# Side-chain preferences of a minibinder against a peptidyl-prolyl isomerase

The target is a peptidyl-prolyl cis-trans isomerase from Planctomycetota. Its modelled binding site spans a β-sheet face, adjoining loops and nearby helical residues.

Target sequence: MNLGLNASRRHLLSLSCLATALLYCTGCSQLMPGPPAPAADADPEFTTTDSGLKYRILRQSDGVKPKPGQHVKVDYEGRLDDGTLFDSSYQKGTSAIFSLDDVVAGWTEGLRYVGEGGMIELEIPSELGYGAAGKPPTIPRDATLHFTVELIRVFPHPR

Starting minibinder: MKKYYGLFPVDKRNIMSSFGEEKPDLSKYEILGVKEEEDTTVYTLKDKNGQEYLLTELYEDEQ

In silico complex, binder last:
Amino acid sequence: MNLGLNASRRHLLSLSCLATALLYCTGCSQLMPGPPAPAADADPEFTTTDSGLKYRILRQSDGVKPKPGQHVKVDYEGRLDDGTLFDSSYQKGTSAIFSLDDVVAGWTEGLRYVGEGGMIELEIPSELGYGAAGKPPTIPRDATLHFTVELIRVFPHPR
Amino acid sequence: MKKYYGLFPVDKRNIMSSFGEEKPDLSKYEILGVKEEEDTTVYTLKDKNGQEYLLTELYEDEQ
């Protein structure tokens, strides 16, 4: 009977592909390294500054806030509007250290709003990011940048 | 105590370049100046071609 054999082969292949996909999903149930979820004290809405920067505190802290000219130790991830991950300290497995004079302008401004130990979400218009040029191959022209930044430490650290 | 190093040309913007843990080989440079601050030491360096650099040494203690 030709129908039984064809249906059985199609059904088995479909189940094998589905089972493999489910095993990959369940086998990869470990979370990708990334920022923690927003804390209970997170701001519910973005604030827009005079520059057009948008920010939202995701975890409040009474720690020192960085100023231009200082250095910071951070964990961060950056995404494009379509969700593409273009940079992540979490994926690299090591925190990053930057001069606030050598970051995109949206960071130099935005990190002033978060205290050491806190977490901030930044939505950076291209004028405060990589502009019309972008940063090939990962950042397109005129890209809005979406960052989550955990501020680990400010240098120099107040006593 | 942990140290971090940022070695960057003075005439270029090195946007979003993280400091590293590997100390640069200073024997390749003429040291033009040194400035010590609270948690940093900053060297002004010149290579054999005349290119100037800033080397920033950052110090992190526990806490």
């Amino acid at each position: 009977m030709n129908l039984g054999l064809n249906a059985s082969r199609r059904h088995l292949l479909s189940l094998s592909c589905l089972a493999t996909a489910l095993l990959y999903c369940t086998g990869c149930s470990q979370l990708m390294p990334g920022p923690p979820a927003p804390a209970a004290d997170a701001d519910p809405e973005f604030t827009t500054t005079d520059s057009g920067l948008k920010y939202r505190i995701l975890r409040q802290s009474d720690g020192v806030k960085p100023k231009p000219g200082q250095h910071v130790k951070v964990d961060y991830e950056g995404r494009l509007d379509d969700g593409t991950l273009f940079d992540s300290s979490y994926q690299k497995g090591t925190s990053a250290i930057f001069s606030l004079d050598d970051v995109v302008a949206g960071w130099t401004e935005g990190l002033r709003y978060v205290g050491e130990g806190g977490m901030i979400e930044l939505e950076i218009p291209s004028e405060l990011g990589y502009g019309a040029a972008g940063k090939p191959p990962t950042i397109p022209r005129d890209a809005t940048l979406h960052f989550t930044v955990e501020l680990i430490r400010v240098f120099p650290h107040p006593r | 105590m942990k140290k971090y190093y940022g070695l960057f040309p003075v005439d270029k913007r090195n946007i979003m370049s993280s400091f590293g843990e590997e100390k640069p080989d200073l024997s390749k440079y003429e040291i033009l100046g040194v400035k010590e601050e609270e948690d940093t030491t900053v060297y002004t360096l010149k290579d054999k071609n005349g290119q100037e650099y800033l080397l920033t040494e950052l110090y992190e203690d526990e806490q």

The binder has 63 residues, and every higher residue number below belongs to the target. A binder loop runs past the target's Phe98, Val103, Val104, Trp107 and Tyr130, while the binder's fourth strand faces His71, Lys73, Arg153 and Phe155. Each mutant is made from, and compared with, the best design so far, called the parent sequence. All structures and effects on binding are a prediction model's plausible estimates, not measurements.

## 1. Positions 15 and 18

Ile15 to Glu replaces a loop residue lying against Asp102, Val103, Val104 and Tyr130. Ser18 to Thr alters one that touches Ala96 and Phe98 and hydrogen-bonds to the Ile97 backbone. The mutant underperforms in silico. Thr18 loses Ala96, and Glu15 makes only backbone hydrogen bonds with Asp102. A carboxylate probably suits this nonpolar patch poorly, although either mutation could contribute.

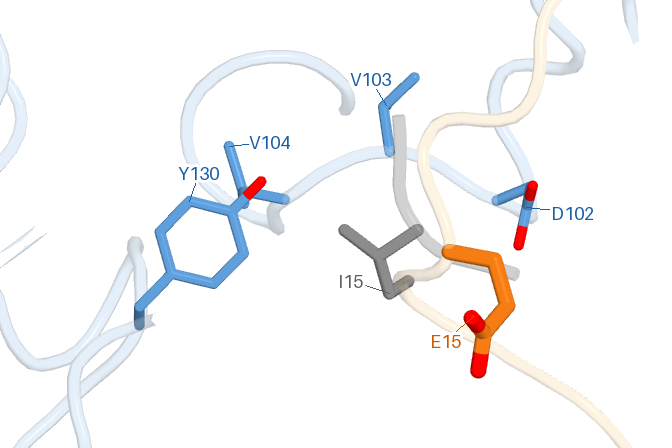
Ile15 to Glu, with the old side chain gray, the new one orange, and target Asp102, Val103, Val104 and Tyr130 blue. Dashes in these pictures mark polar contacts in a single prediction; the description keeps to bonds found in a majority of the models.

## 2. Positions 13 and 15

Arg13, which hydrogen-bonds to the Asp101 backbone, becomes Tyr, as does Ile15 on the valine patch. This pair scores far below the parent sequence. Tyr13 trades the hydrogen bond for contact with Asp102, while Tyr15 retains only Val104 and Tyr130. The ring may be too bulky to sit as isoleucine does, but its effect is not isolated.

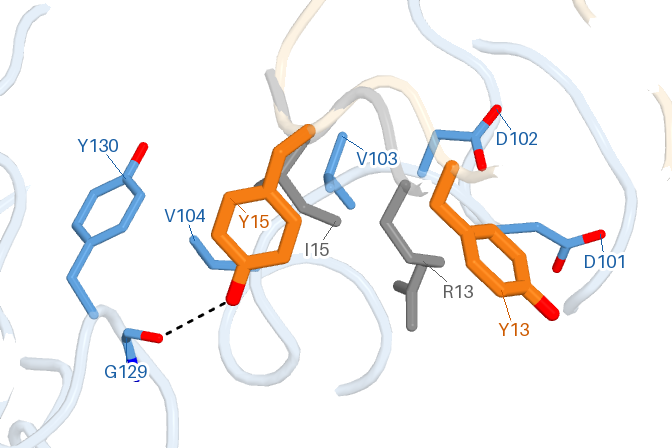
Arg13 to Tyr and Ile15 to Tyr, with target Asp101 through Val104 and Tyr130.

## 3. Position 16

Met16 to Tyr changes a loop residue that nestles among Phe98, Val103, Val104 and Trp107 and pairs its backbone with that of Asp102. The mutation is predicted to be severely damaging. No reliable binding arrangement emerges, suggesting that this pocket accommodates a flexible chain better than a rigid phenol.

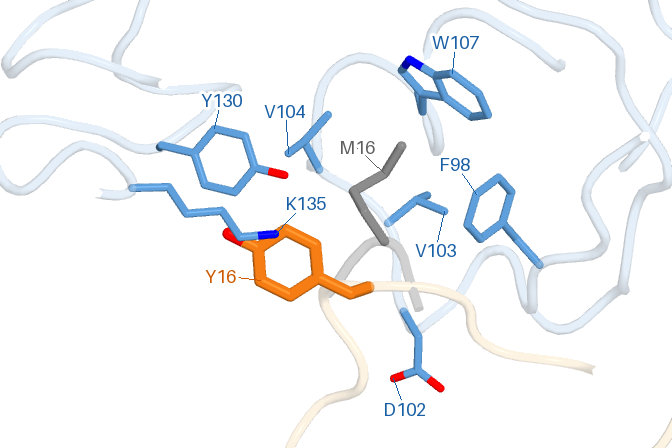
Met16 to Tyr, overlaid on the parent's pose, with target Phe98, Val103, Val104 and Trp107.

## 4. Positions 19 and 63

Phe19 to Ser accompanies Gln63 to Arg. Phe19 rests on His71 and Ile97 and pairs with the Ile97 backbone, whereas the terminal Gln63 only grazes Arg153. The mutant underperforms greatly in silico and cannot be placed with confidence. Lost aromatic packing is the likelier cause, given how peripheral Gln63 is.

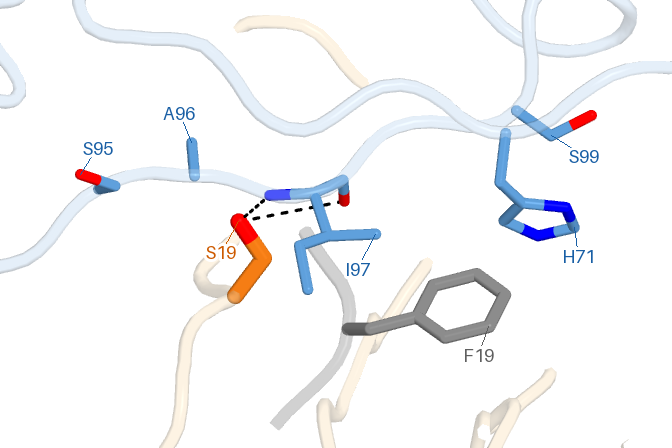
Phe19 to Ser, near target His71 and Ile97.

## 5. Positions 18 and 20

Ser18 to Pro alters the loop where it meets Ala96, Ile97 and Phe98, and Gly20 to Ser changes a residue without lasting target contact. Together they are predicted to be advantageous, and both enter the parent sequence. Pro18 leans on Phe98 without serine's hydrogen bond, Ser20 stays free, and binder Glu21 gains a hydrogen bond to Thr94. Proline may stiffen the loop favorably, though Ser20 could share the credit.

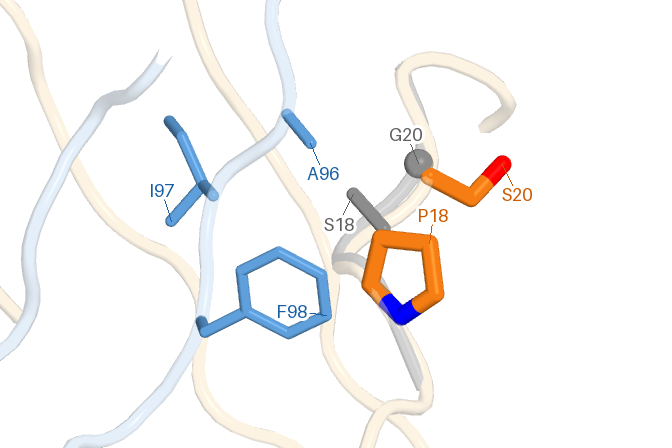
Ser18 to Pro and Gly20 to Ser, with target Ala96, Ile97 and Phe98.

## 6. Position 13

Arg13 to Lys exchanges a residue that has no persistent target partner in this parent sequence. The mutation is predicted to be tolerated, with essentially no change, and is not retained. Lysine is equally unengaged and preserves the charge, which presumably explains the result.

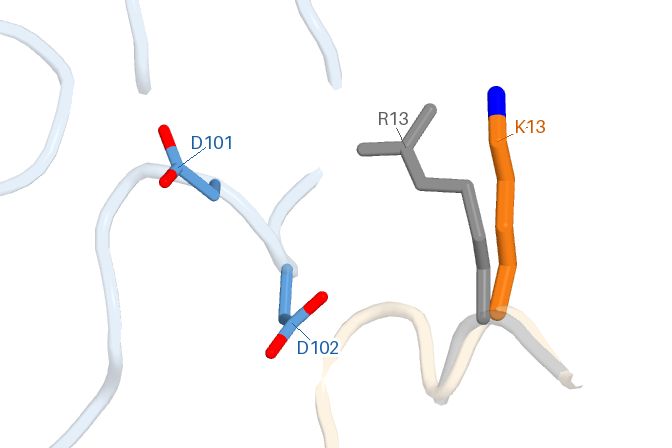
Arg13 to Lys, near target Asp101 and Asp102.

## 7. Position 39

Asp39 to Met affects another loop, where aspartate touches Phe155 and Pro156 and hydrogen-bonds to the His157 backbone. The mutant scores below the parent sequence. Methionine touches the same residues without that bond, and the Glu21 link to Thr94 also disappears. Nonpolar contact alone apparently fails to compensate.

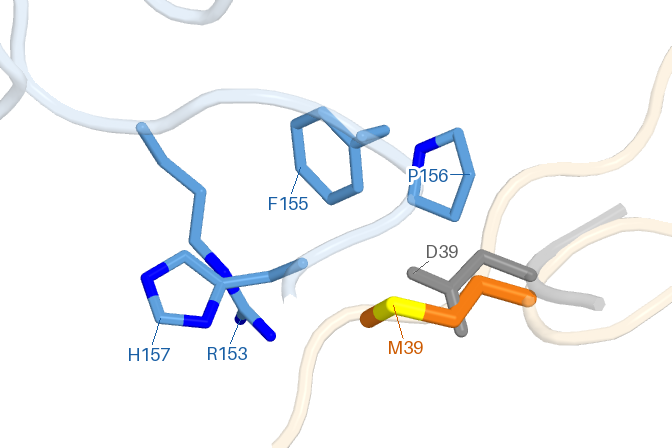
Asp39 to Met, with target Phe155, Pro156 and His157.

## 8. Positions 18 and 21

Pro18 to Lys and Glu21 to Gly replace partners of Phe98 and Thr94, respectively. The combination underperforms in silico. Lys18 contacts Ala96 and Phe98 and hydrogen-bonds to Tyr76, but approaches the like-charged Lys92, while Gly21 holds nothing. Repulsion, a looser loop and the lost Thr94 bond are all plausible costs.

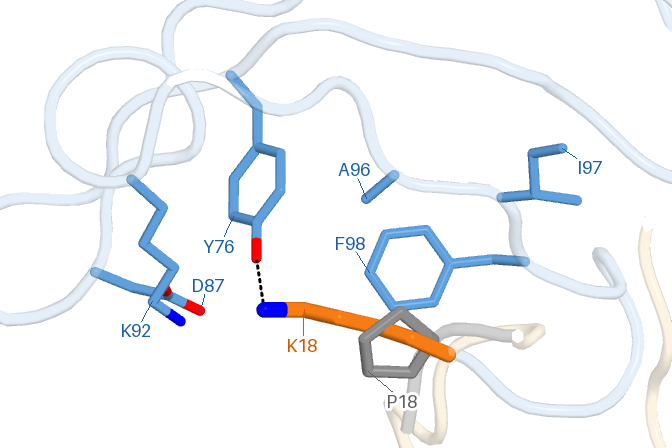
Pro18 to Lys, with target Tyr76, Lys92, Ala96 and Phe98.

## 9. Position 60

Glu60 to Trp changes a fourth-strand residue that forms a salt bridge with Lys73 and lies against Phe155. The predicted effect is strongly damaging. Tryptophan spreads over Lys73, Ile97, Arg153 and Phe155, but the salt bridge goes, as do binder Tyr4's hydrogen bond to Lys73 and Ile15's contacts with the valines. This basic patch seems to favor complementary charge over bulk.

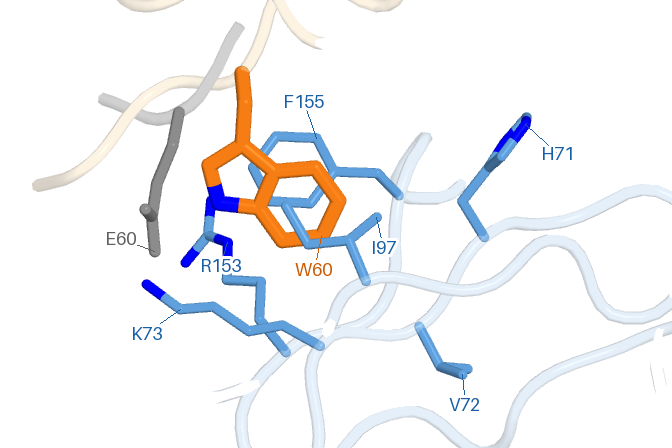
Glu60 to Trp, with target Lys73, Ile97, Arg153 and Phe155.

## 10. Position 18

Pro18 to Glu changes only the loop residue resting on Phe98. It scores below the parent sequence. Glutamate touches Ala96 and Phe98 and forms a salt bridge with Lys92, yet binder Glu21, Glu38 and Leu58 each lose contacts. Proline's conformational restraint may be worth more than the added charge pairing.

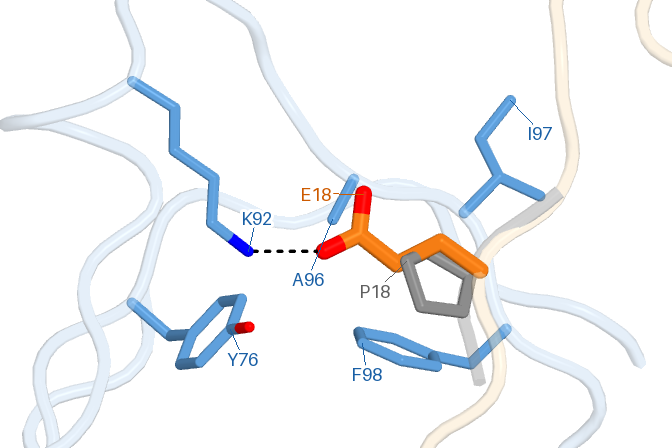
Pro18 to Glu, with target Lys92, Ala96 and Phe98.

## 11. Positions 13 and 58

Arg13 to Val, at a currently unengaged position, is combined with Leu58 to Gln, where the fourth strand presses against His71, Ile97 and Phe155. In silico, the mutant underperforms by a wide margin. No dependable complex is obtained, probably because a polar amide replaces leucine in a largely nonpolar contact, although Val13 may contribute.

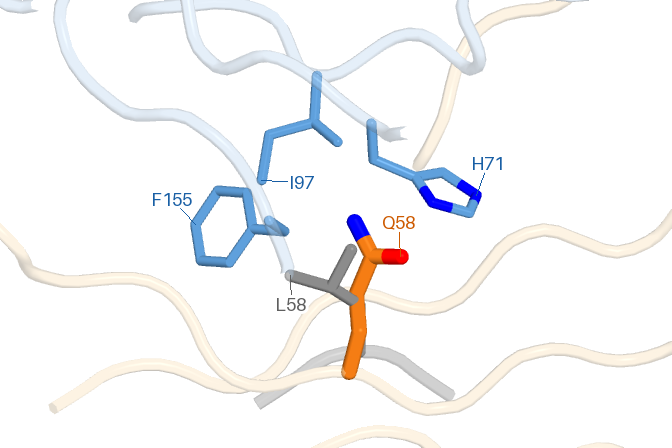
Leu58 to Gln, overlaid on the parent's pose, with target His71, Ile97 and Phe155.

## 12. Position 58

Leu58 to Ser alters the same contact with His71, Ile97 and Phe155, now alone. The mutant scores far below the parent sequence, again without a well-defined binding mode. Leucine's hydrophobic bulk therefore appears central to the modelled interface.

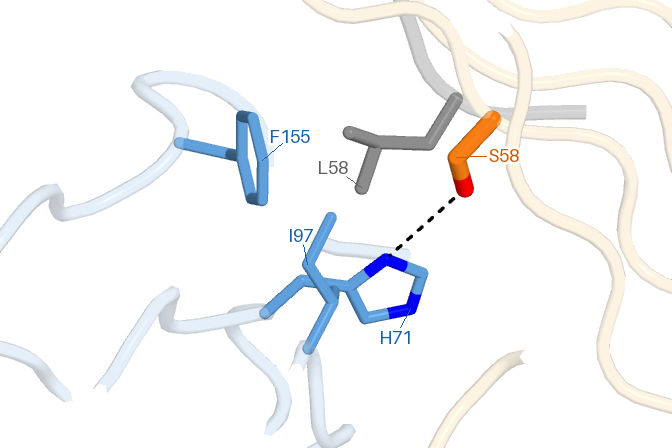
Leu58 to Ser, with target His71, Ile97 and Phe155.

## 13. Position 14

Asn14 to Val replaces a loop residue that only brushes Asp102. The mutant outperforms the parent sequence in silico and takes its place. Val14 is just as peripheral, but Ile15 gains Tyr130, Pro18 gains Ala96 and Glu60 forms a salt bridge with Arg153, while Met16 loses Phe98 and Glu21 loses Thr94. Valine's own contacts do not explain the gain, which may reflect a shift in the loop.

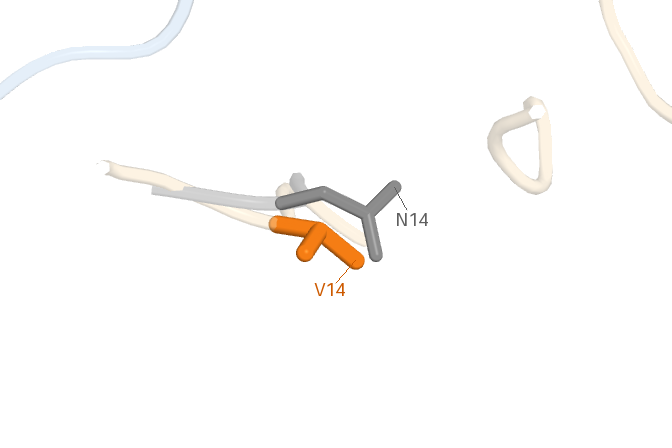
Asn14 to Val, with no target residue near enough to draw.

## 14. Positions 16 and 59

Met16 to Val shortens the side chain meeting Val103, Val104 and Trp107, while Tyr59 to Arg changes a strand residue that skims Phe155. The pair is predicted to be highly damaging, leaving the binder's placement uncertain. Valine plausibly lacks methionine's reach into the pocket, though a role for Arg59 cannot be excluded.

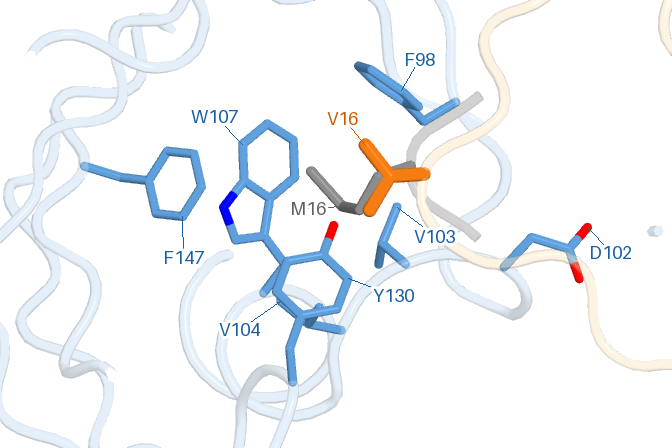
Met16 to Val, with target Val103, Val104, Trp107 and Phe147.

## 15. Positions 14 and 18

Val14 to Tyr, at the fringe of Asp102, accompanies Pro18 to Val, over Ala96 and Phe98. The result scores below the parent sequence. Both new residues keep their predecessors' contacts, but among other shifts Ile15 loses Tyr130 and Leu58 loses Ile97. Altered loop geometry is a possible cause, attributable to either mutation.

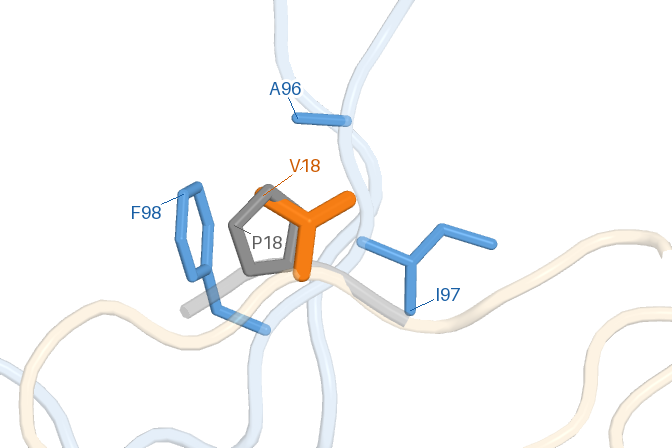
Pro18 to Val, with target Ala96, Ile97 and Phe98.

## 16. Position 60

Glu60 to Val replaces a residue that now bridges Lys73 and Arg153 and touches Phe155. The mutant underperforms in silico. Valine keeps only Phe155, and Tyr4 again loses its bond to Lys73. As with tryptophan, the missing negative charge is the likely reason.

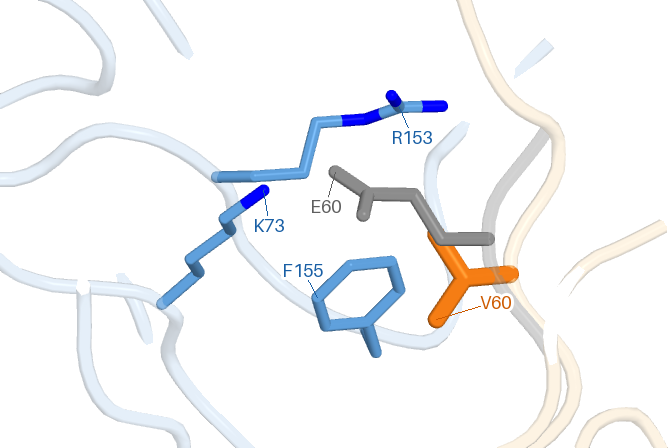
Glu60 to Val, with target Lys73, Arg153 and Phe155.

## 17. Positions 15 and 63

Ile15 to Gln changes the contact with Asp102, Val103 and Tyr130, and Gln63 to Leu the glancing one with Arg153. This mutant scores far below the parent sequence. Gln15 scarcely reaches Asp102 and Lys135, and Leu63 has no stable partner. Loss of isoleucine's fitted nonpolar surface probably dominates, consistent with the glutamate and tyrosine mutants.

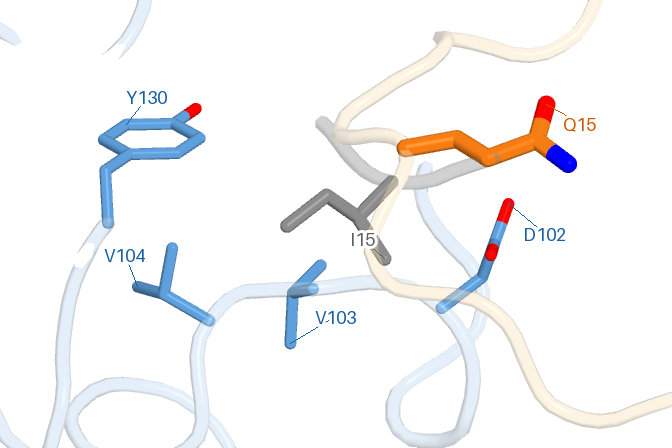
Ile15 to Gln, with target Asp102, Val103, Val104 and Tyr130.

## 18. Positions 17 and 39

Ser17 to Lys alters a marginal neighbor of Phe98, and Asp39 to Tyr replaces a partner of Pro156 and the His157 backbone. The combination is predicted to be advantageous and becomes the parent sequence. Lys17 only grazes Ile97 and Phe98, whereas Tyr39 lies against His71, Phe155 and Pro156 and hydrogen-bonds to His71. Unlike methionine, tyrosine offers both packing and a polar anchor, a likely benefit that is not separated from that of Lys17.

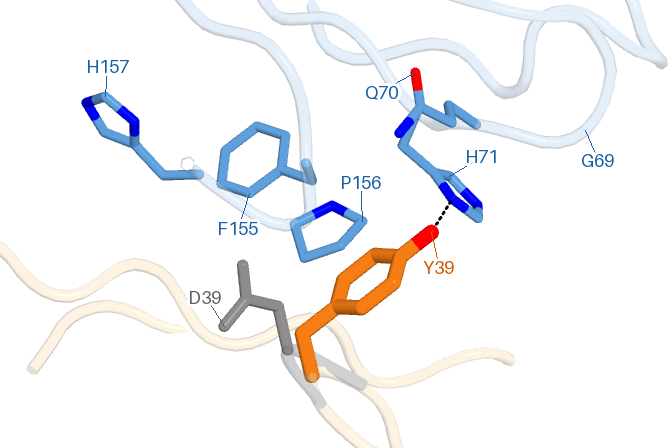
Asp39 to Tyr, with target His71, Phe155 and Pro156.

## 19. Positions 19 and 62

Phe19 to Ile changes the residue covering His71 and Ile97, and Glu62 to Met one with no regular target contact. The mutant underperforms in silico. Ile19 keeps its packing and backbone pairing with Ile97 but loses His71, while Met62 remains unengaged. The aromatic ring may be needed to span both target residues, although neither mutation is tested alone.

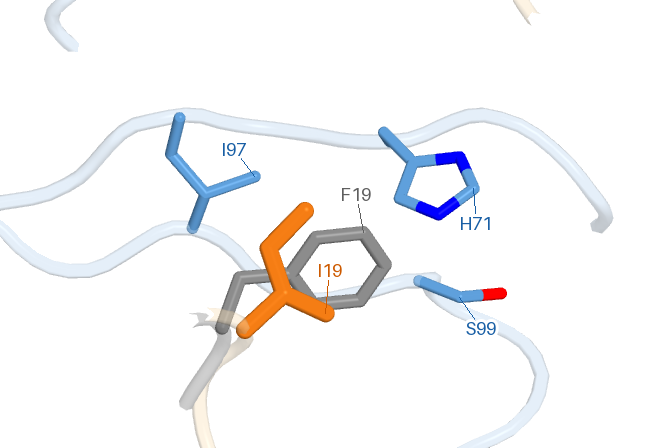
Phe19 to Ile, with target His71, Ile97 and Ser99.

## What the target favors

The best design is mutant 18, which scores far above the starting minibinder. It carries Asn14 to Val, Ser17 to Lys, Ser18 to Pro, Gly20 to Ser and Asp39 to Tyr, and its interface is predicted with confidence.

Final sequence: MKKYYGLFPVDKRVIMKPFSEEKPDLSKYEILGVKEEEYTTVYTLKDKNGQEYLLTELYEDEQ

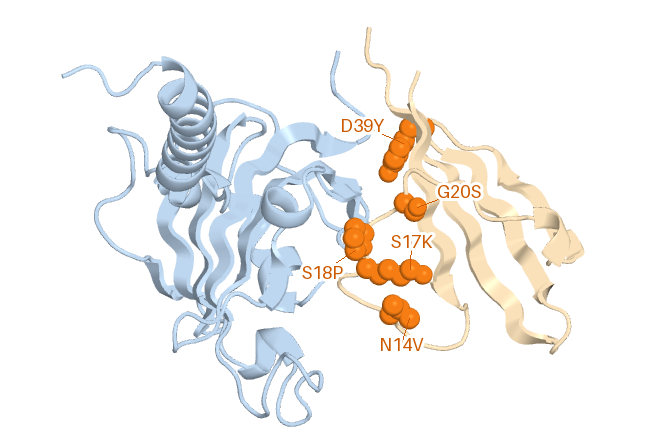
The final complex, with the target pale blue, the binder pale orange and the mutated side chains as orange spheres.

The predictions favor closely fitted hydrophobic side chains in two regions. Binder Ile15 covers the target's valines and Tyr130, beside a flexible Met16 reaching Trp107 and Phe147. On the sheet, binder Phe19 and Leu58 cover His71 and Ile97, with Leu58 extending to Phe155. Backbone hydrogen bonds from Met16 and Phe19 align the loop, and an acidic residue at position 60 complements the target's Lys73 and Arg153.

Around this core, the predictions prefer valine at 14, proline at 18 and probably tyrosine at 39, while lysine can replace arginine at 13. They disfavor polar residues at 58, tyrosine at 16, and loss of the charge at 60 or the proline at 18. Paired mutations also argue against polar or bulky residues at 15, a short side chain at 16 and removal of the ring at 19.